# Tuning a nanobody against a cyclic nucleotide-binding domain

The target was a cyclic nucleotide-binding domain-containing protein from Pseudazoarcus pumilus.

Target sequence: MLQPLIEFLCTHSPYSSVPPTQIAFLAKRLQSRYYARGQPVAADGGLCIVRRGRIALSASDATTLEAGATLLGPCQGIAATDTLCLELDADGFDALGRQAPDLARALADAGLPRSRPQQPD

Starting nanobody, numbered sequentially rather than by an antibody scheme: QVQLVESGGGLVQPGGSLRLSCAASGFTSNYGIMGWFRQDPGKEREFVAALTWRGVPLAYADSVKGRFTISRDNAKNTLYLQMNNPKPEDTAVYYCARSSVLFGGNLKRGADYWGQGTQVTVSS

Predicted structure:
Amino acid sequence: MLQPLIEFLCTHSPYSSVPPTQIAFLAKRLQSRYYARGQPVAADGGLCIVRRGRIALSASDATTLEAGATLLGPCQGIAATDTLCLELDADGFDALGRQAPDLARALADAGLPRSRPQQPD
Amino acid sequence: QVQLVESGGGLVQPGGSLRLSCAASGFTSNYGIMGWFRQDPGKEREFVAALTWRGVPLAYADSVKGRFTISRDNAKNTLYLQMNNPKPEDTAVYYCARSSVLFGGNLKRGADYWGQGTQVTVSS
Repeated sequence: MLQPLIEFLCTHSPYSSVPPTQIAFLAKRLQSRYYARGQPVAADGGLCIVRRGRIALSASDATTLEAGATLLGPCQGIAATDTLCLELDADGFDALGRQAPDLARALADAGLPRSRPQQPD
Repeated sequence: QVQLVESGGGLVQPGGSLRLSCAASGFTSNYGIMGWFRQDPGKEREFVAALTWRGVPLAYADSVKGRFTISRDNAKNTLYLQMNNPKPEDTAVYYCARSSVLFGGNLKRGADYWGQGTQVTVSS
């Protein structure tokens, strides 16, 4: 089942800009996890991707993690619908810089703020 | 309330060292990526280094690998950039930045935060 997961990743930013071999590394280490609507979610690895469904996050940011979205951080909340997550554990996440350096850079680029500080003219 | 404050910039000789600090306050969660950017006047912002809430380095710019180290002190909620063997091309204003990182799908991105910047000058 690895190929459909790789194809899913390769059609979504930021993964679509990453060499396929490094996407394969990620795909091999992702674990699928199903959550029924109303079920608590507590994934404390480094990366969570919502493949289907929606999670209402518990953090004070009051954010909903929706299908196609990636969270770099702990995913804690309640499944707002029936939800399928792809989860990378801490060991897999910690290995990204060494095993998948272009993926790690793409995640860093996607995750940091886009706006530049204003400069006086 | 939410605030990032850089310090530790200044003048340094090539081959020396300098440590930048970024004190973070007012955040209610440990989500997201923190990192360092730098910028010369009139040029695009350049990524330097990033780590996650776990404190593990996520990436470095090729131009600084082996010379700079990003780290975090969880107890002090402070981000560091250790700059070893700086070169004149490292001269820039260095900015600390943080985002709560949700991307992809139809997601509203969380708020982005920047510090005021700290000047680093590497003498020739």

All structures and binding effects here were predicted by computation, not measured in experiments.

## Round 1: V56K

V56, in the binder's CDR2 loop, rested against target D94. The V56K variant was predicted to bind more weakly than the starting nanobody, which remained the working design. Lysine might have paired with the aspartate, but no reliable pose emerged to explain the loss.

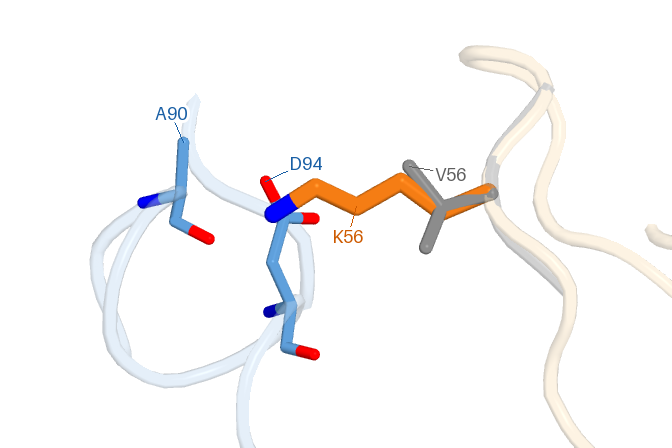
V56K near target A90 and D94, with the old side chain gray, the new one orange and target residues blue. The close-ups each come from a single predicted structure, whose polar contacts are dashed; the description keeps to bonds found in a majority of the models.

## Round 2: T28S+L58K

T28 in CDR1 had no lasting target contact, while L58 in CDR2 lay against target A104 and A108. For predicted binding, the pair was detrimental and was dropped. The pose was uncertain. A charge on that nonpolar helix face may have been costly, though neither mutation was tested alone.

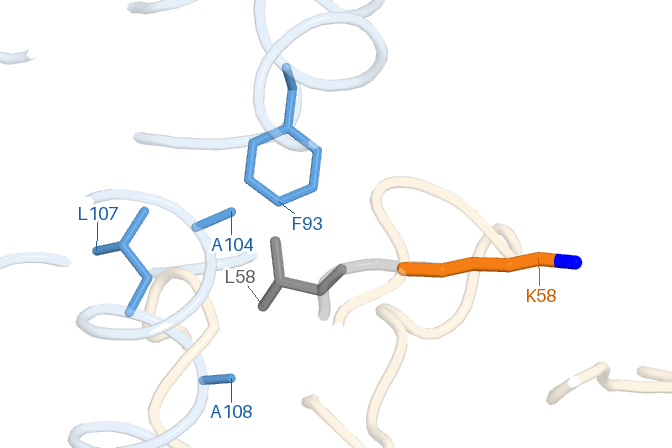
L58K with target F93, A104, L107 and A108.

## Round 3: G104D+L107W

In CDR3, G104 grazed target G68 and A69, and L107 touched target L65 and A69. The computed verdict was destabilizing for binding, so neither mutation was kept. Without a dependable pose, lost glycine flexibility, added charge and tryptophan's bulk all remained possible causes.

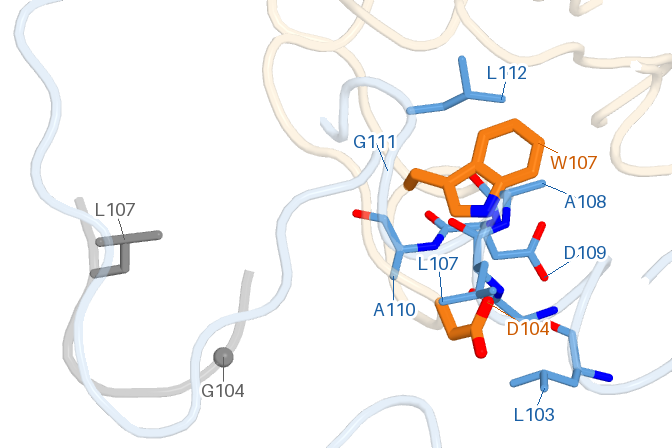
Binder mutations G104D+L107W with target L103 and A106 through L112.

## Round 4: R54N

R54 in CDR2 touched target A90 and formed a salt bridge with target D94. The variant was modelled as a weaker binder and set aside. It could not be placed confidently, but a short, neutral asparagine would presumably forfeit that charge pairing.

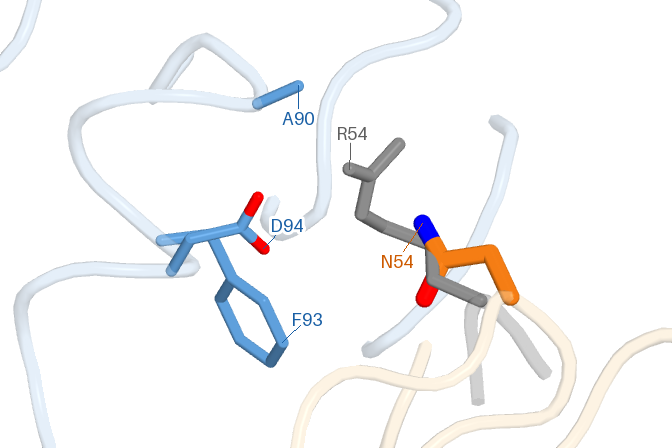
R54N with target A90, F93 and D94.

## Round 5: S99V

S99 in CDR3 hydrogen-bonded to the backbone of target G111 and touched target P113. As far as predicted binding went, S99V was highly beneficial, and it entered the working design.

Valine settled against target G111, and the pose shifted. Binder I33 reached target F93, binder R45 met target P113, and binder T52 hydrogen-bonded to target D94. Meanwhile, binder L102 lost target L71, and binder F103 lost its packing and backbone bond with target T70. The branched, nonpolar side chain may have favored a better overall seating, worth more than the bonds given up.

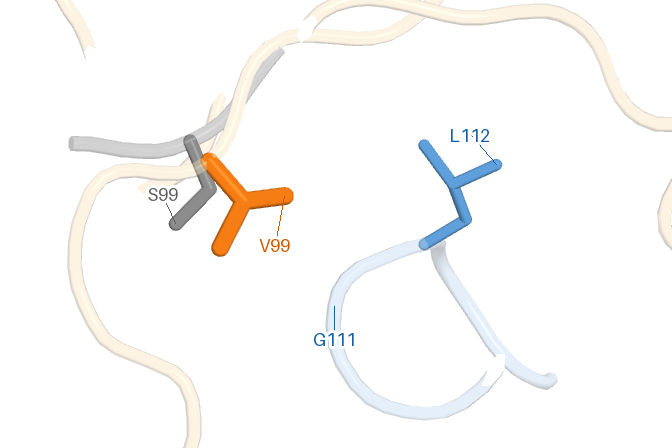
S99V with target G111 and L112.

## Round 6: S100V

The neighboring binder residue, S100, shared a backbone hydrogen bond with target L72 and touched target C75. S100V was predicted to bind about as well as the working design and was not adopted. The C75 contact disappeared but the backbone bond survived, suggesting that the main chain mattered most here.

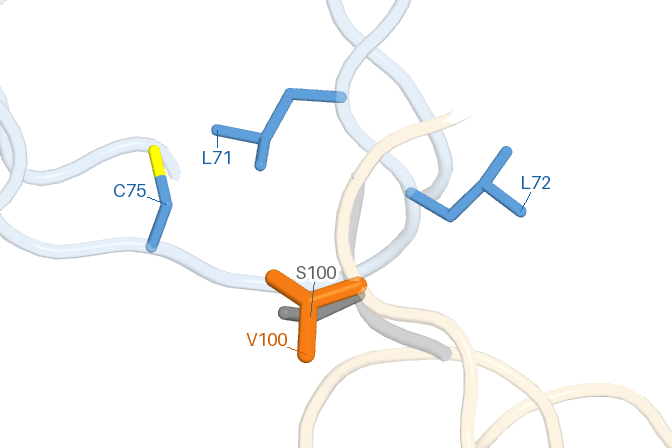
S100V with target L71, L72 and C75.

## Round 7: L107S+Y113D

In CDR3, L107 now only brushed target T63, and Y113 had no steady partner. The pair was computed to stabilize binding and was carried forward.

Neither new residue held a target contact. Binder V99 gained target L112, while binder L58 and Y95 lost target A108 and P117, respectively. Polar side chains may have suited these peripheral sites, but the contacts did not explain the gain or show which mutation supplied it.

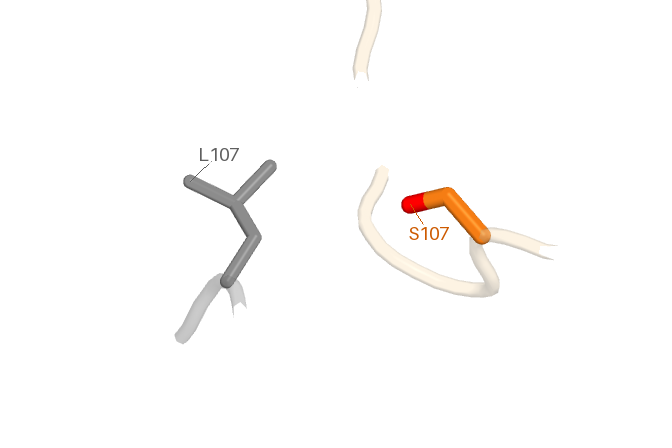
Binder mutation L107S, with no target residue near enough to draw.

## Round 8: N30G+T52N

N30 in CDR1 touched target C75, while T52 in CDR2 sat against target F93 and hydrogen-bonded to target D94. For modelled binding, the pair was severely detrimental and was discarded. No trustworthy pose resulted. Losing threonine's combination of methyl and hydroxyl groups was one plausible cause, and a looser CDR1 was another.

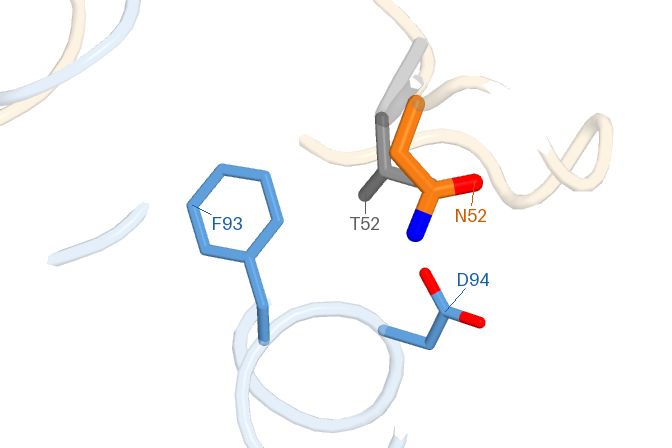
T52N with target F93 and D94.

## Round 9: L58Y

Binder L58 now touched only target A104. The L58Y variant was a weaker predicted binder, so leucine stayed. Tyrosine reached target F93, L96, G97, A104 and L107, while binder W53 traded target G73 and A90 for G45. The wider contact did not pay off, perhaps because this patch preferred a compact, wholly nonpolar side chain.

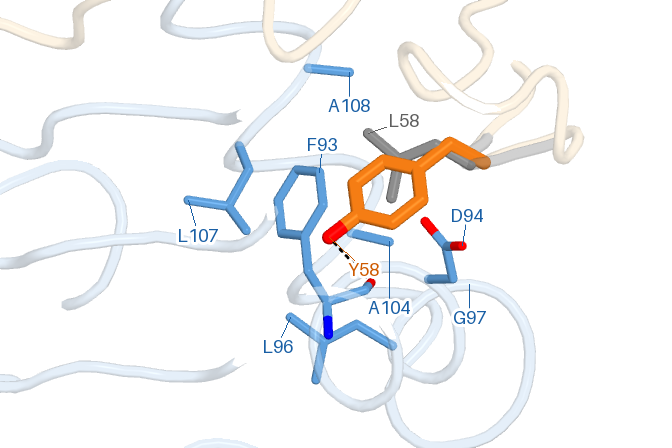
L58Y among target F93, L96, G97, A104 and L107.

## Round 10: G110E

G110 in CDR3 made only glancing contact with target G111. In terms of predicted binding, G110E was neutral and was not kept. Glutamate lay near the similarly charged target D61, apparently at little cost.

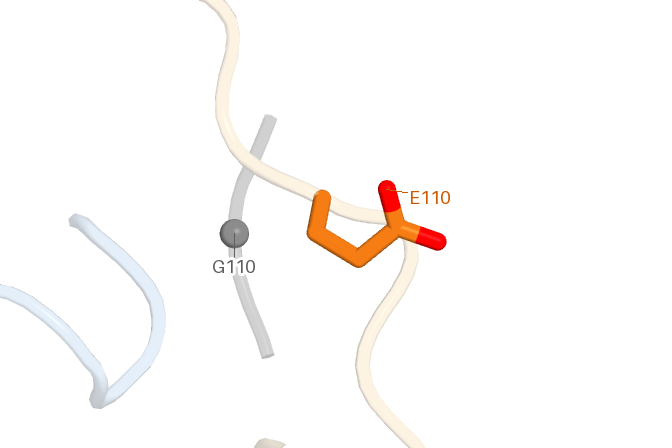
G110E, with no target residue close enough to show.

## Round 11: S29I

S29 in CDR1 skimmed target P74 and Q76. The modelled verdict on S29I was destabilizing for binding, and serine stayed. Isoleucine found no steady partner, and the pose moved so that binder V101 replaced S100 in the backbone bond to target L72. That slip in CDR3 may explain the loss.

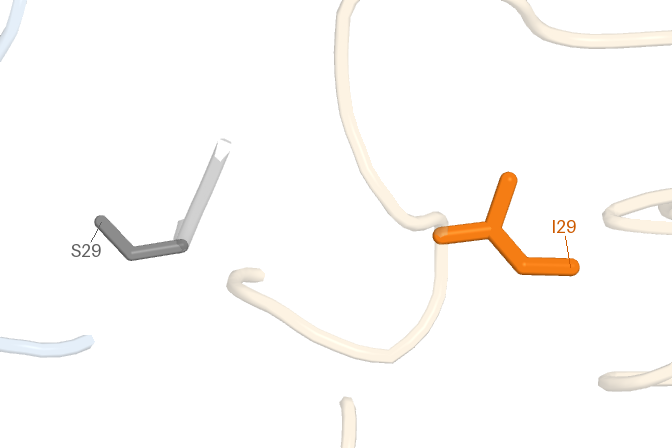
S29I, with no target residue within drawing range.

## Round 12: K108R

K108 in CDR3 had no persistent target contact. The K108R variant was essentially no different in predicted binding and was left behind. Arginine also found no lasting partner, consistent with a conservative swap outside the interface.

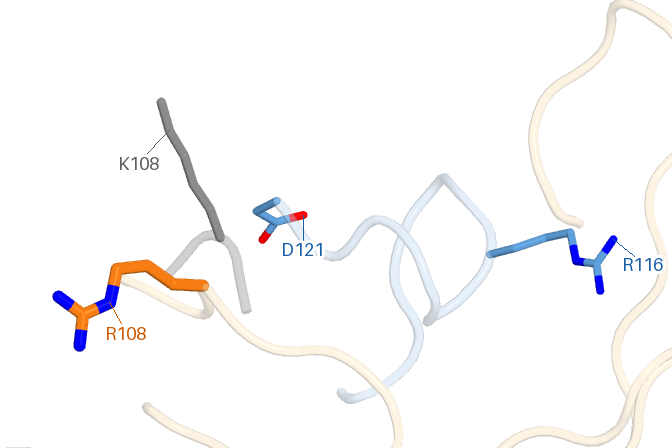
K108R with target R116 and D121.

## Round 13: R54H+L102H

Binder R54 touched target A90 and formed salt bridges with target D91 and D94. L102 in CDR3 nestled among target P14, T70, L72 and A110, with a backbone bond to T70. For computed binding, the double mutation was strongly detrimental and was rejected. The pose was unresolved, but histidine could have both weakened the charge pairing and fitted poorly in the largely nonpolar pocket.

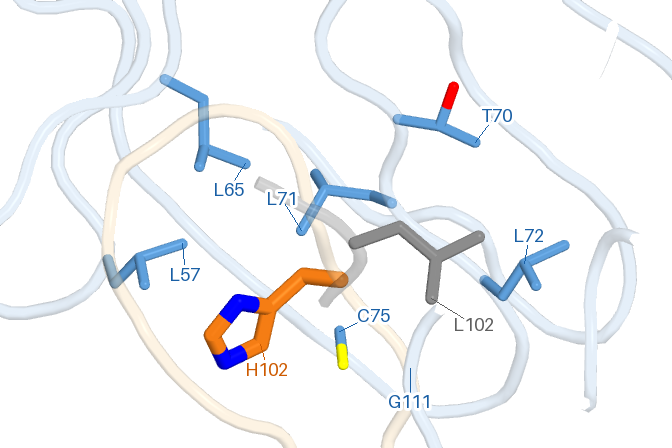
L102H with target L57, L65, T70, L71, L72, C75 and G111.

## Round 14: N30Q

Binder N30 lay against target C75. The predicted verdict on N30Q was neutral for binding, and asparagine stayed. Glutamine made no steady contact, suggesting that touching C75 from here contributed little.

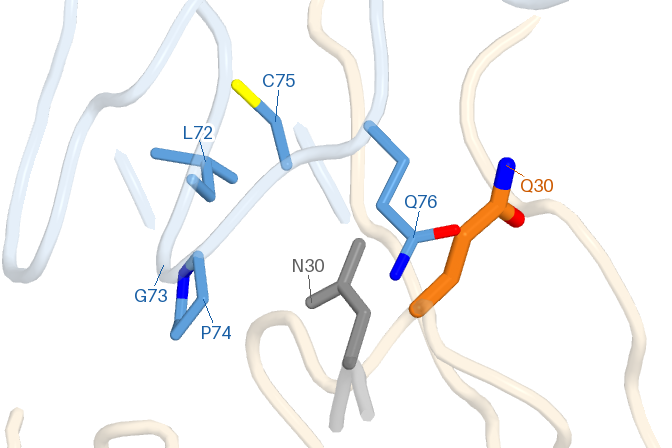
N30Q beside target L72 through Q76.

## Round 15: W53L

W53 in CDR2 covered target G73, P74 and A90. The W53L variant was expected to bind less well and was dropped. Leucine touched target G45 and G73 but missed P74 and A90, probably because it could not span the surface as the broad ring had.

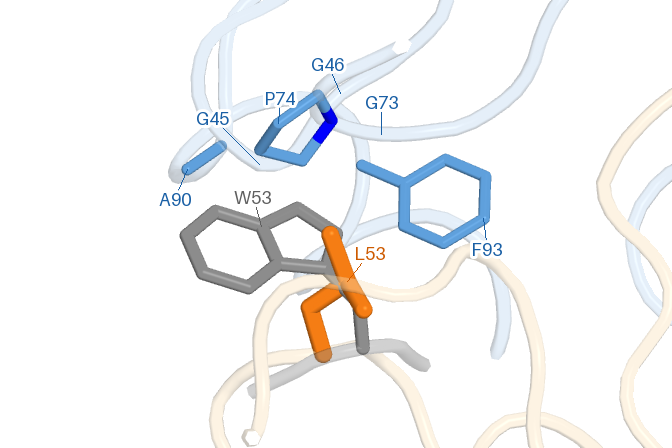
W53L with target G45, G46, G73, P74, A90 and F93.

## Round 16: G32F

G32 in CDR1 barely reached target L72. As far as modelled binding went, G32F was very detrimental, so glycine stayed. Phenylalanine gained no stable contact, and the pose shifted. Binder F37 lost target P113, binder W53 lost target P74, and the backbone bond to target L72 again passed from binder S100 to V101. There was probably no room for a ring in the previous arrangement.

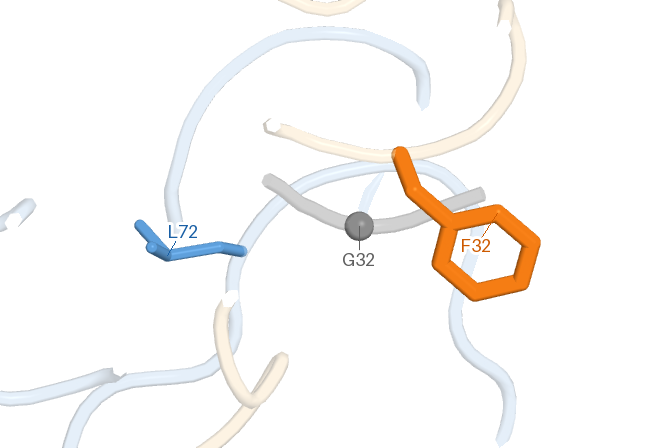
G32F with target L72.

## Round 17: T52N+F103Y

Binder T52 engaged target F93 and D94, while F103 in CDR3 leaned on target T63 and L65. The pair was computed to destabilize binding greatly and was discarded, with no convincing pose to inspect. Both variants containing T52N had now fared badly, casting suspicion on it, though it was never tested alone.

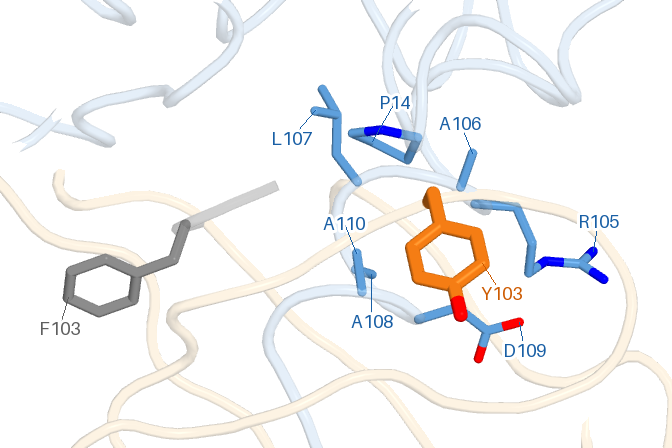
F103Y with target P14 and R105 through A110.

## Round 18: F103M

Binder F103 still rested on target T63 and L65. The F103M variant was predicted to be a stronger binder and became the working design.

Methionine kept only the L65 contact. Elsewhere, binder G32 gained a backbone bond with target P74, binder Q39 met target R116, and binder S100 touched target C75, while binder W53 lost target G73 and A90. A flexible nonpolar side chain may have let the loops settle more comfortably.

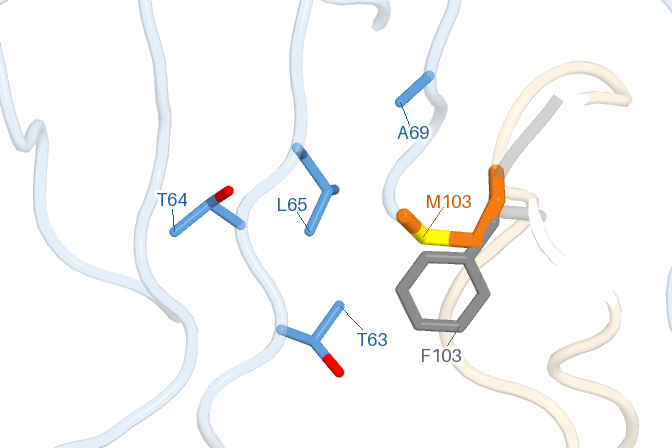
F103M with target T63, T64, L65 and A69.

## The final design

The best design carried S99V+F103M+L107S+Y113D. It had a confidently modelled interface and far better predicted binding than the starting nanobody.

Final sequence: QVQLVESGGGLVQPGGSLRLSCAASGFTSNYGIMGWFRQDPGKEREFVAALTWRGVPLAYADSVKGRFTISRDNAKNTLYLQMNNPKPEDTAVYYCARVSVLMGGNSKRGADDWGQGTQVTVSS

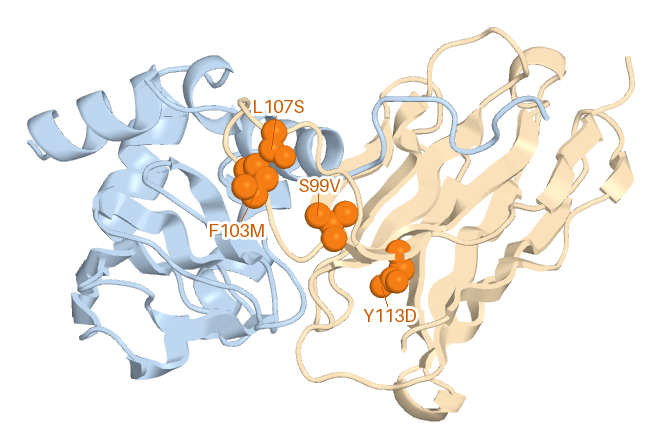
The final complex, with the target pale blue, the binder pale orange and side chains that differ from the start as orange spheres.

## What this target wants from a binder

The predictions favored a nonpolar stretch of CDR3: valine at 99 against target G111, leucine at 102 among target P14, L72 and A110, and methionine at 103 against target L65. Backbone bonds from binder S100 and L102 tied this stretch to the target strand at L72 and T70. Serine at binder 107 and aspartate at 113 were favored as a pair, without steady contacts.

In CDR2, the models preferred tryptophan at 53 over target P74, arginine at 54 facing the acidic target D91 and D94, and moderately sized nonpolar residues at 56 and 58. Threonine at 52 probably suited target F93 and D94. Binder framework residues F37, R45, F47 and W114 covered the target segment from L112 to P117, although no mutation tested them.

The predictions disfavored bulk at binder 32, isoleucine at 29, lysine at 56, tyrosine at 58, and shorter replacements for W53 or R54. Neither extra contacts nor an opposite charge near the target was enough in itself to improve predicted binding.